Biochemist: The target is a putative bacterial nucleotidyltransferase: MLSKKLQGEIVNRIVDAIHPLKIILFGSYAYGNPAPDSDIDLVVVTETALPKRQTSVALWNLLGSIPLPKDIIVASREEFDFYSQEAGSVMRTANEKGVVIYAR

The starting binder is: QPPPRYRRFRIGGEPLRLRVPRTLELRRRDPLDDEYLVSVVDVASGRQYLIAFDRRGRPLFAIDRANRELPATRIR

In silico complex, binder last:
């Protein structure tokens, strides 16, 4: 499990920066057996489409104090709704097995 | 517990052994984006990089913590 303190810090930084609709934790920390050095995997769902590269870089910089591999996926609500139905997609895996750590 | 995943890349001309997220292969096949970015960690130094990949899984470039763009290529 990701610690409550670290999870809250991640949520607060992302929410303060881009005001997402939802943040979903997936991968080892959500449904695996995480080790202290496991990668952090997030889906950040936004109300409208944002510039993907610029947003991903900004979020990566916000989490720079966490020296772990990370996969931070930014998707609009429309993209999340569509791809969460696609077999084999990361969105579907996150929707089915992930943990919603923030929603508004 | 699956082991950490490692990949070798040349970043800024330097060959590095990087810890990569387990989702790396899933992102390559995922239809969401034409380009995907993942954060990796150099095993030797602990330095972090962000690597951009195209949909075929080829590295396009890396970004270091000073936000400097660096050339990136896969080593075999």

Structural biologist: All structures here are modeled, so every effect on binding is a prediction rather than a measurement.

Biochemist: What does R19Y/L26F/V41D do to the binder?

Structural biologist: Predicted binding is far weaker, so the start remains the reference. Strand residue 19 loses its salt bridge to target D37, and 41 leaves target L68 and P69, a nonpolar patch that probably suits aspartate poorly. Helix residue F26 gains contact with target V90, evidently too little compensation.

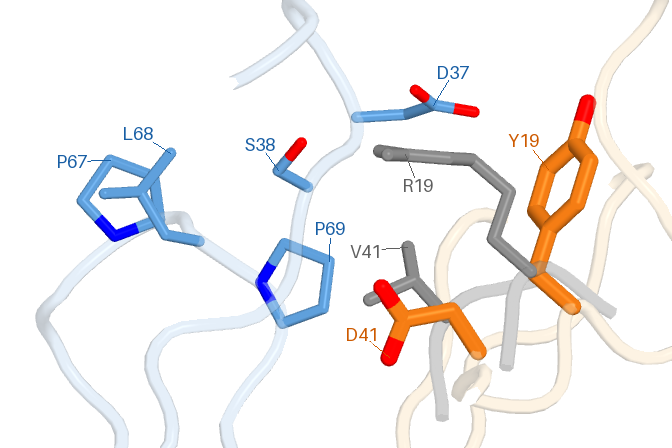
R19Y and V41D near target D37, L68 and P69, with old side chains gray, new ones orange and target residues blue. These views use one predicted model apiece and draw its polar contacts as dashes; the discussion ignores those that don't recur across predictions.

Biochemist: And R19H/V38D/Q48W?

Structural biologist: It underperforms badly in silico. H19 loses the salt bridge, and D38 puts negative charge beside target D39. On its strand, W48 trades glutamine's hydrogen bonds to target G64 and K70 for packing against P67, L68 and P69.

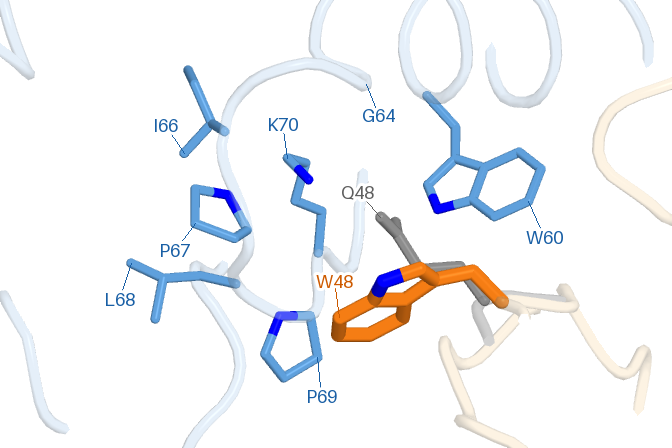
Q48W with target G64, P67, L68, P69 and K70.

Biochemist: How does P4W/Y49I/L50W fare?

Structural biologist: Predicted affinity is much lower, with no reliable binding arrangement. Positions 4 and 49 only grazed the target, whereas strand residue L50 lay against target V57 and W60. Tryptophan may crowd that spot, though I can't separate the edits.

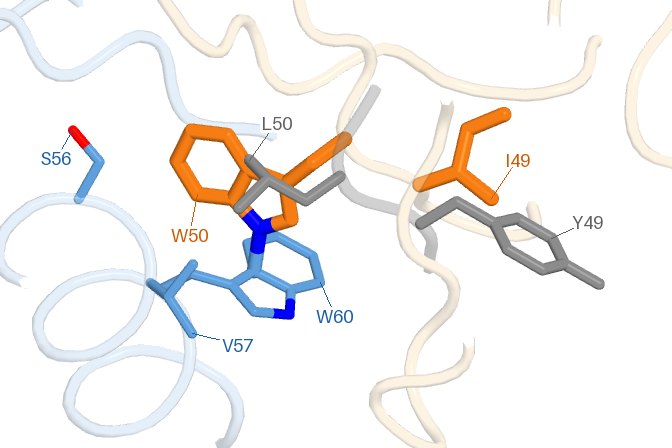
L50W and Y49I with target S56, V57 and W60.

Biochemist: What about E35R/L37P/L50Y/R65A?

Structural biologist: This candidate is predicted to destabilize the complex severely, and its placement is uncertain. E35R turns a salt-bridge partner of target R53 into a like charge, proline could disrupt the strand, and alanine cannot reproduce R65's hydrogen bonds to target W60 and N61.

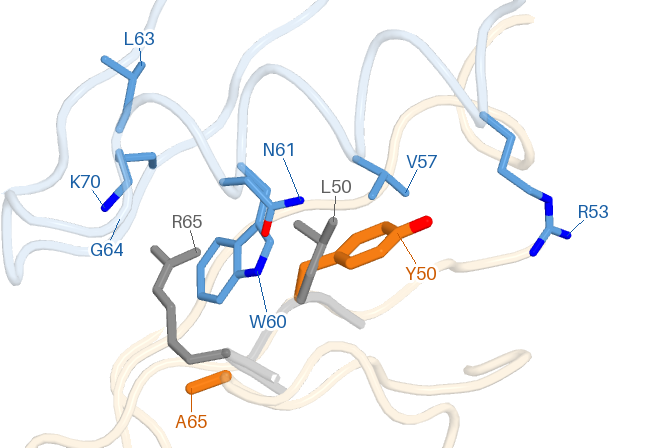
L50Y and R65A with target V57, W60 and N61.

Biochemist: Take P4A/L32M/L37F/I63L.

Structural biologist: It outperforms the start in silico and becomes the reference. Loop residue M32 keeps target E79 and Y83 and also reaches A75 and M91. On the strands, F37 settles against target R53 and S56, and L63 against V57 and W60, where their predecessors hardly reached. Fuller packing plausibly explains the gain; position 4 stays marginal.

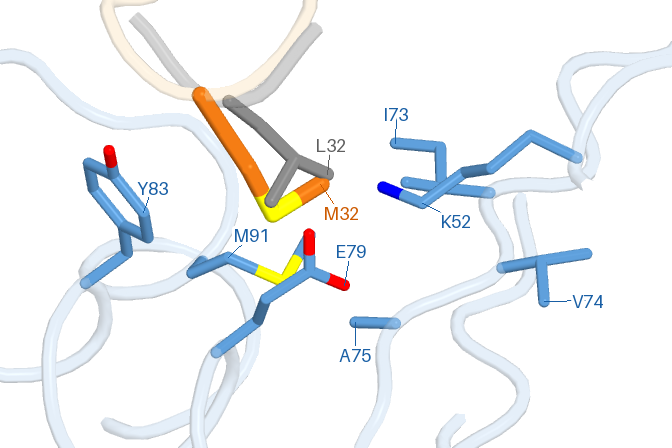
L32M with target A75, E79, Y83 and M91.

Biochemist: What comes of Q1F/Y49F/R65M?

Structural biologist: Predicted affinity is essentially unchanged, and the reference stays. F1 picks up target P36, F49 still only brushes W60, and M65 lies against W60 and G64. In this reference R65 hardly engages the target, so there may be little to lose.

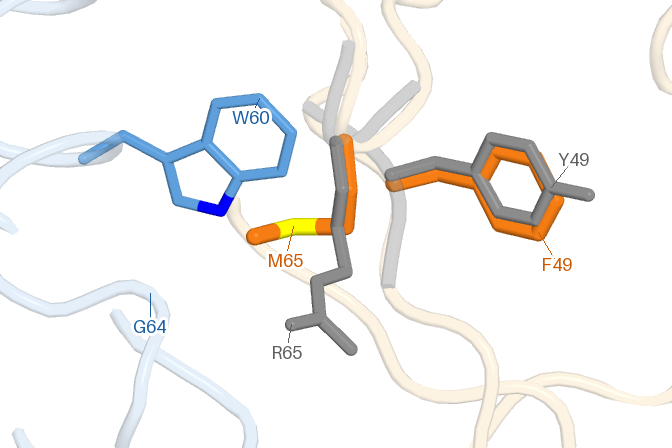
R65M and Y49F with target W60 and G64.

Biochemist: And L26F/D30M/M32Y/Q48Y?

Structural biologist: Predicted binding is much weaker. Loop residue M30 gives up a hydrogen bond to target V90 for packing on I73 and M91, and Y32 loses A75. Y48 swaps its hydrogen bonds from target G64 and K70 to the P67 and L68 backbone. Binder P21 also slips off P69 and K70, suggesting a wider disturbance.

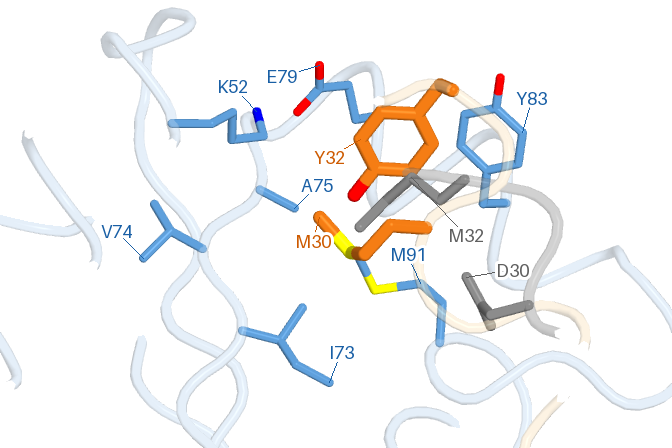
M32Y and D30M with target I73, A75, Y83 and M91.

Biochemist: What happens with R22Y/D30Y/F37W?

Structural biologist: These edits are predicted to stabilize the complex, making this the new reference. Loop residue Y22 keeps the backbone hydrogen bond to target D39 and adds packing on G27 and D41. W37 extends to target K52, its broad ring probably suiting the long hydrocarbon stems of lysine and arginine. Y30 moves from S89 and V90 to G88, while binder helix residues T23, L26 and R27 close on target V90. No single edit can take the credit.

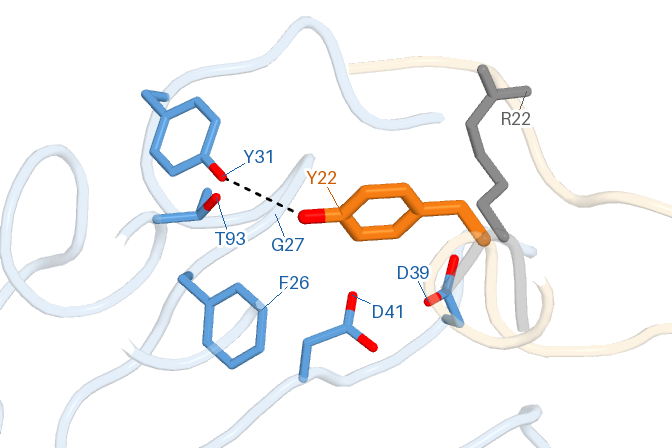
R22Y with target G27, D39 and D41.

Biochemist: How about Q1V/Y22R/L50M?

Structural biologist: Predicted affinity is lower. R22 retains the backbone bond but loses target G27 and D41. M50 keeps leucine's partners and position 1 was peripheral, so the missing ring is the likeliest cause.

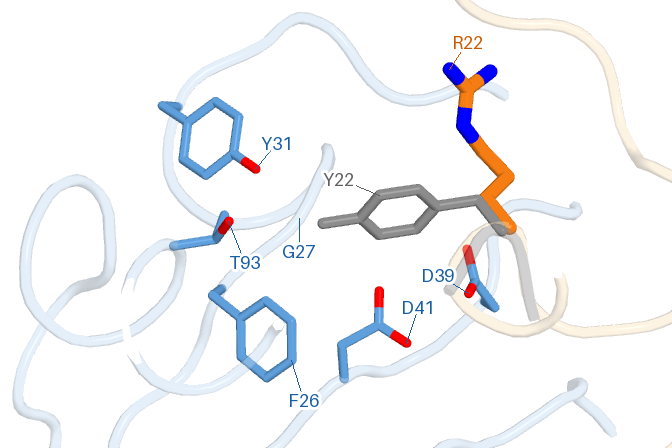
Y22R with target G27, D39 and D41.

Biochemist: And Y22H/R27Y/L50I?

Structural biologist: It underperforms by a wide margin in silico. H22 adds a hydrogen bond to target D39 but loses tyrosine's packing. Y27 forfeits the salt bridge to target D71 and contact with I73 and V90, while I50 loses V57.

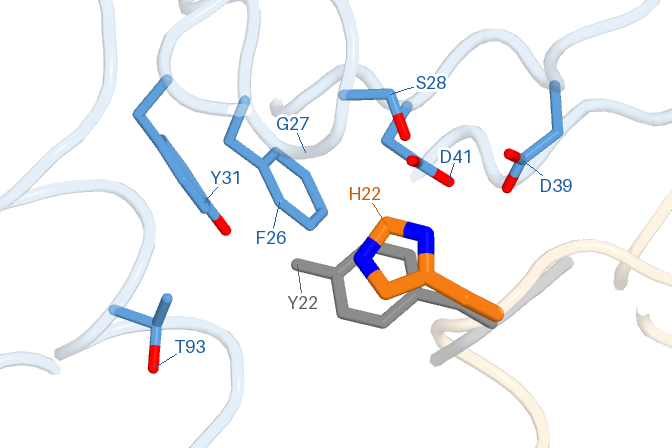
Y22H with target G27, D39 and D41.

Biochemist: What does V20F/Y22R/P31A/M32S give?

Structural biologist: Far weaker predicted binding. Positions 20 and 31 offer little before or after, but 22 sheds its packing, and serine seems too short to replace M32 against target Y83, V90 and M91. The binder's helix also loses its hold on V90.

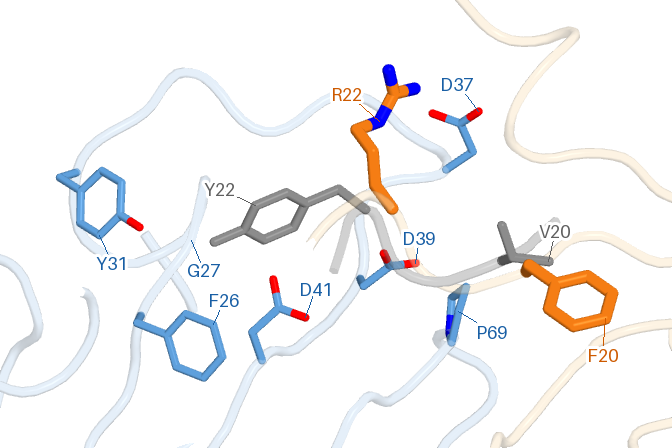
Y22R and V20F with target G27, D39, D41 and P69.

Biochemist: Consider R27Y/L50R/F61M/D64N.

Structural biologist: It is predicted to destabilize the complex greatly, leaving no trustworthy arrangement to inspect. Tyrosine cannot form R27's salt bridge with target D71, and R50 would bring charge to nonpolar V57 and W60. Binder F61, which rested on target R53, also loses its ring.

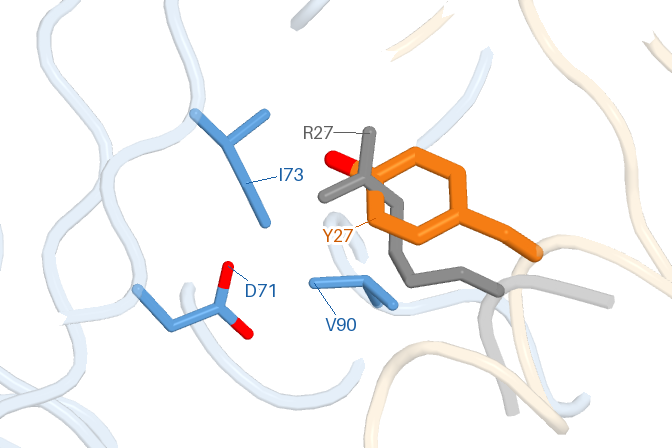
R27Y with target D71, I73 and V90.

Biochemist: And P2T/W37D/R65W?

Structural biologist: This candidate underperforms in silico. The binder's new aspartate forms a salt bridge with target R53 and a hydrogen bond to S56, but loses K52. T2 gains target S28, while W65 loses arginine's hydrogen bond to W60. Exposed polar contacts may be worth less here than a broad ring.

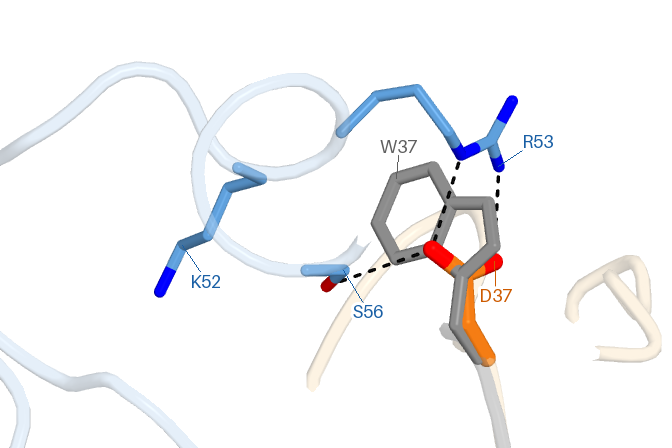
W37D with target K52, R53 and S56.

Biochemist: What about R19L/Y22R/Y30P/D33P?

Structural biologist: Predicted binding is weaker. L19 keeps target P69 but releases D37, R22 loses the ring's packing, and P30 leaves G88. Loop residue P33 exchanges a salt bridge with target K52 for contact with Y83.

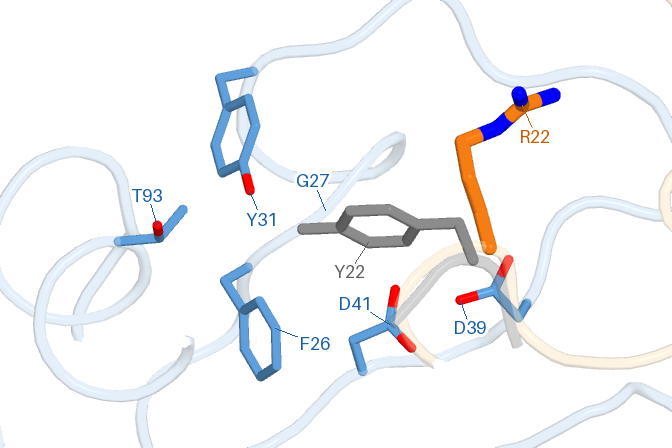
Y22R with target G27, D39 and D41.

Biochemist: How does M32S/W37A/Q48E do?

Structural biologist: Predicted affinity is much lower. S32 and A37 give up extensive packing, and the binder shifts position. E48 makes a salt bridge with target K70 but loses G64, whose backbone carbonyl would need a hydrogen-bond donor that charged glutamate lacks.

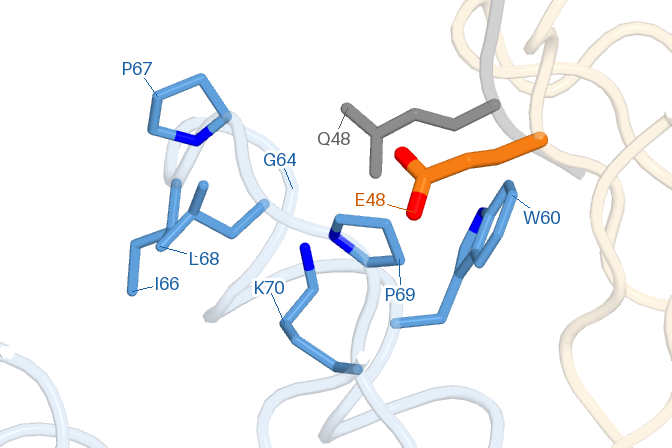
Q48E with target W60, G64 and K70.

Biochemist: And R27Q/W37V/S39P?

Structural biologist: In silico, it underperforms heavily. Q27 loses the salt bridge to target D71, and V37 reaches only R53. Binder S39 paired backbone to backbone with target K70; that bond disappears with proline, which has no amide hydrogen and fits strands poorly.

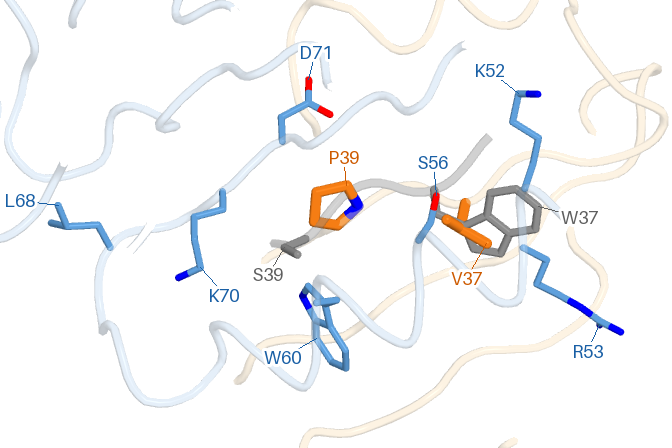
S39P and W37V with target R53, W60, K70 and D71.

Biochemist: What about L26I/V41A/Y49F?

Structural biologist: It is predicted to destabilize the complex. I26 still meets target V90 and position 49 stays marginal, but A41 no longer reaches L68 and P69. That loss, shared with V41D, is the likeliest explanation.

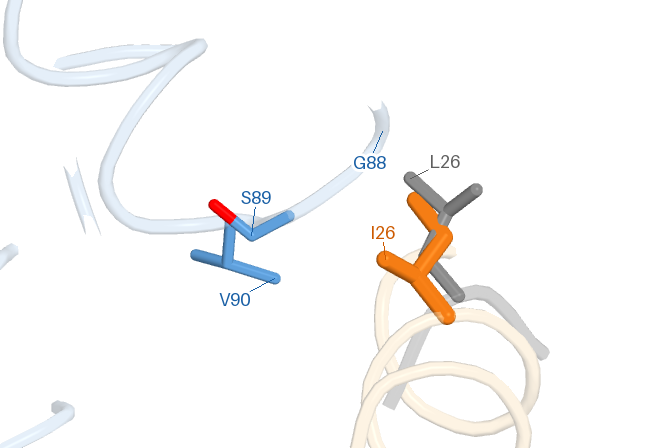
L26I with target G88, S89 and V90.

Biochemist: And Q1E/A4V/Q48F?

Structural biologist: Predicted binding is far weaker. Positions 1 and 4 lose only glancing contacts. F48 lies along target P67, L68 and P69 without glutamine's hydrogen bonds, and binder P21 loses P69 and K70. As with tryptophan and tyrosine there, the ring may displace its neighbors.

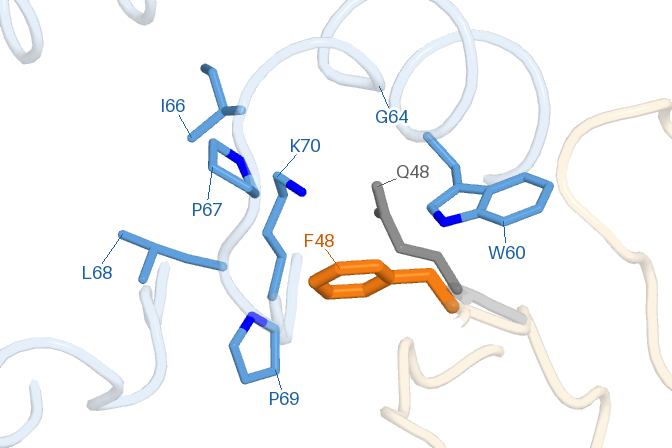
Q48F with target G64, P67, L68, P69 and K70.

Biochemist: Which design comes out best overall?

Structural biologist: The one carrying P4A/R22Y/D30Y/L32M/L37W/I63L relative to the start, with stronger predicted binding and a confidently modeled interface: QPPARYRRFRIGGEPLRLRVPYTLELRRRYPMDDEYWVSVVDVASGRQYLIAFDRRGRPLFALDRANRELPATRIR

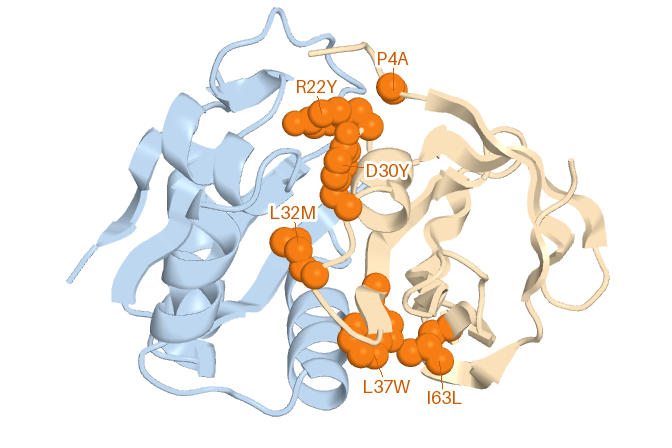
The final complex, with the target pale blue, the binder pale orange and side chains differing from the start as orange spheres.

Biochemist: What does this target want from a binder?

Structural biologist: The predictions favor broad packing around a few polar anchors, although edits came in groups, so individual roles are inferred. For packing, they favor tyrosine at binder 22 against target G27 and D41, methionine at 32 against Y83 and M91, and tryptophan at 37 across K52 and R53. Aliphatic side chains suit the rest: V41 on target L68 and P69, and L50 and L63 around V57.

The binder's anchors are R19 at target D37, R27 at D71, the S39 backbone at K70, and Q48 at G64 and K70. The predictions disfavor shrinking 32, 37 or 41, rings or negative charge at 48, bulk or charge at 50, and proline in the contacting strand.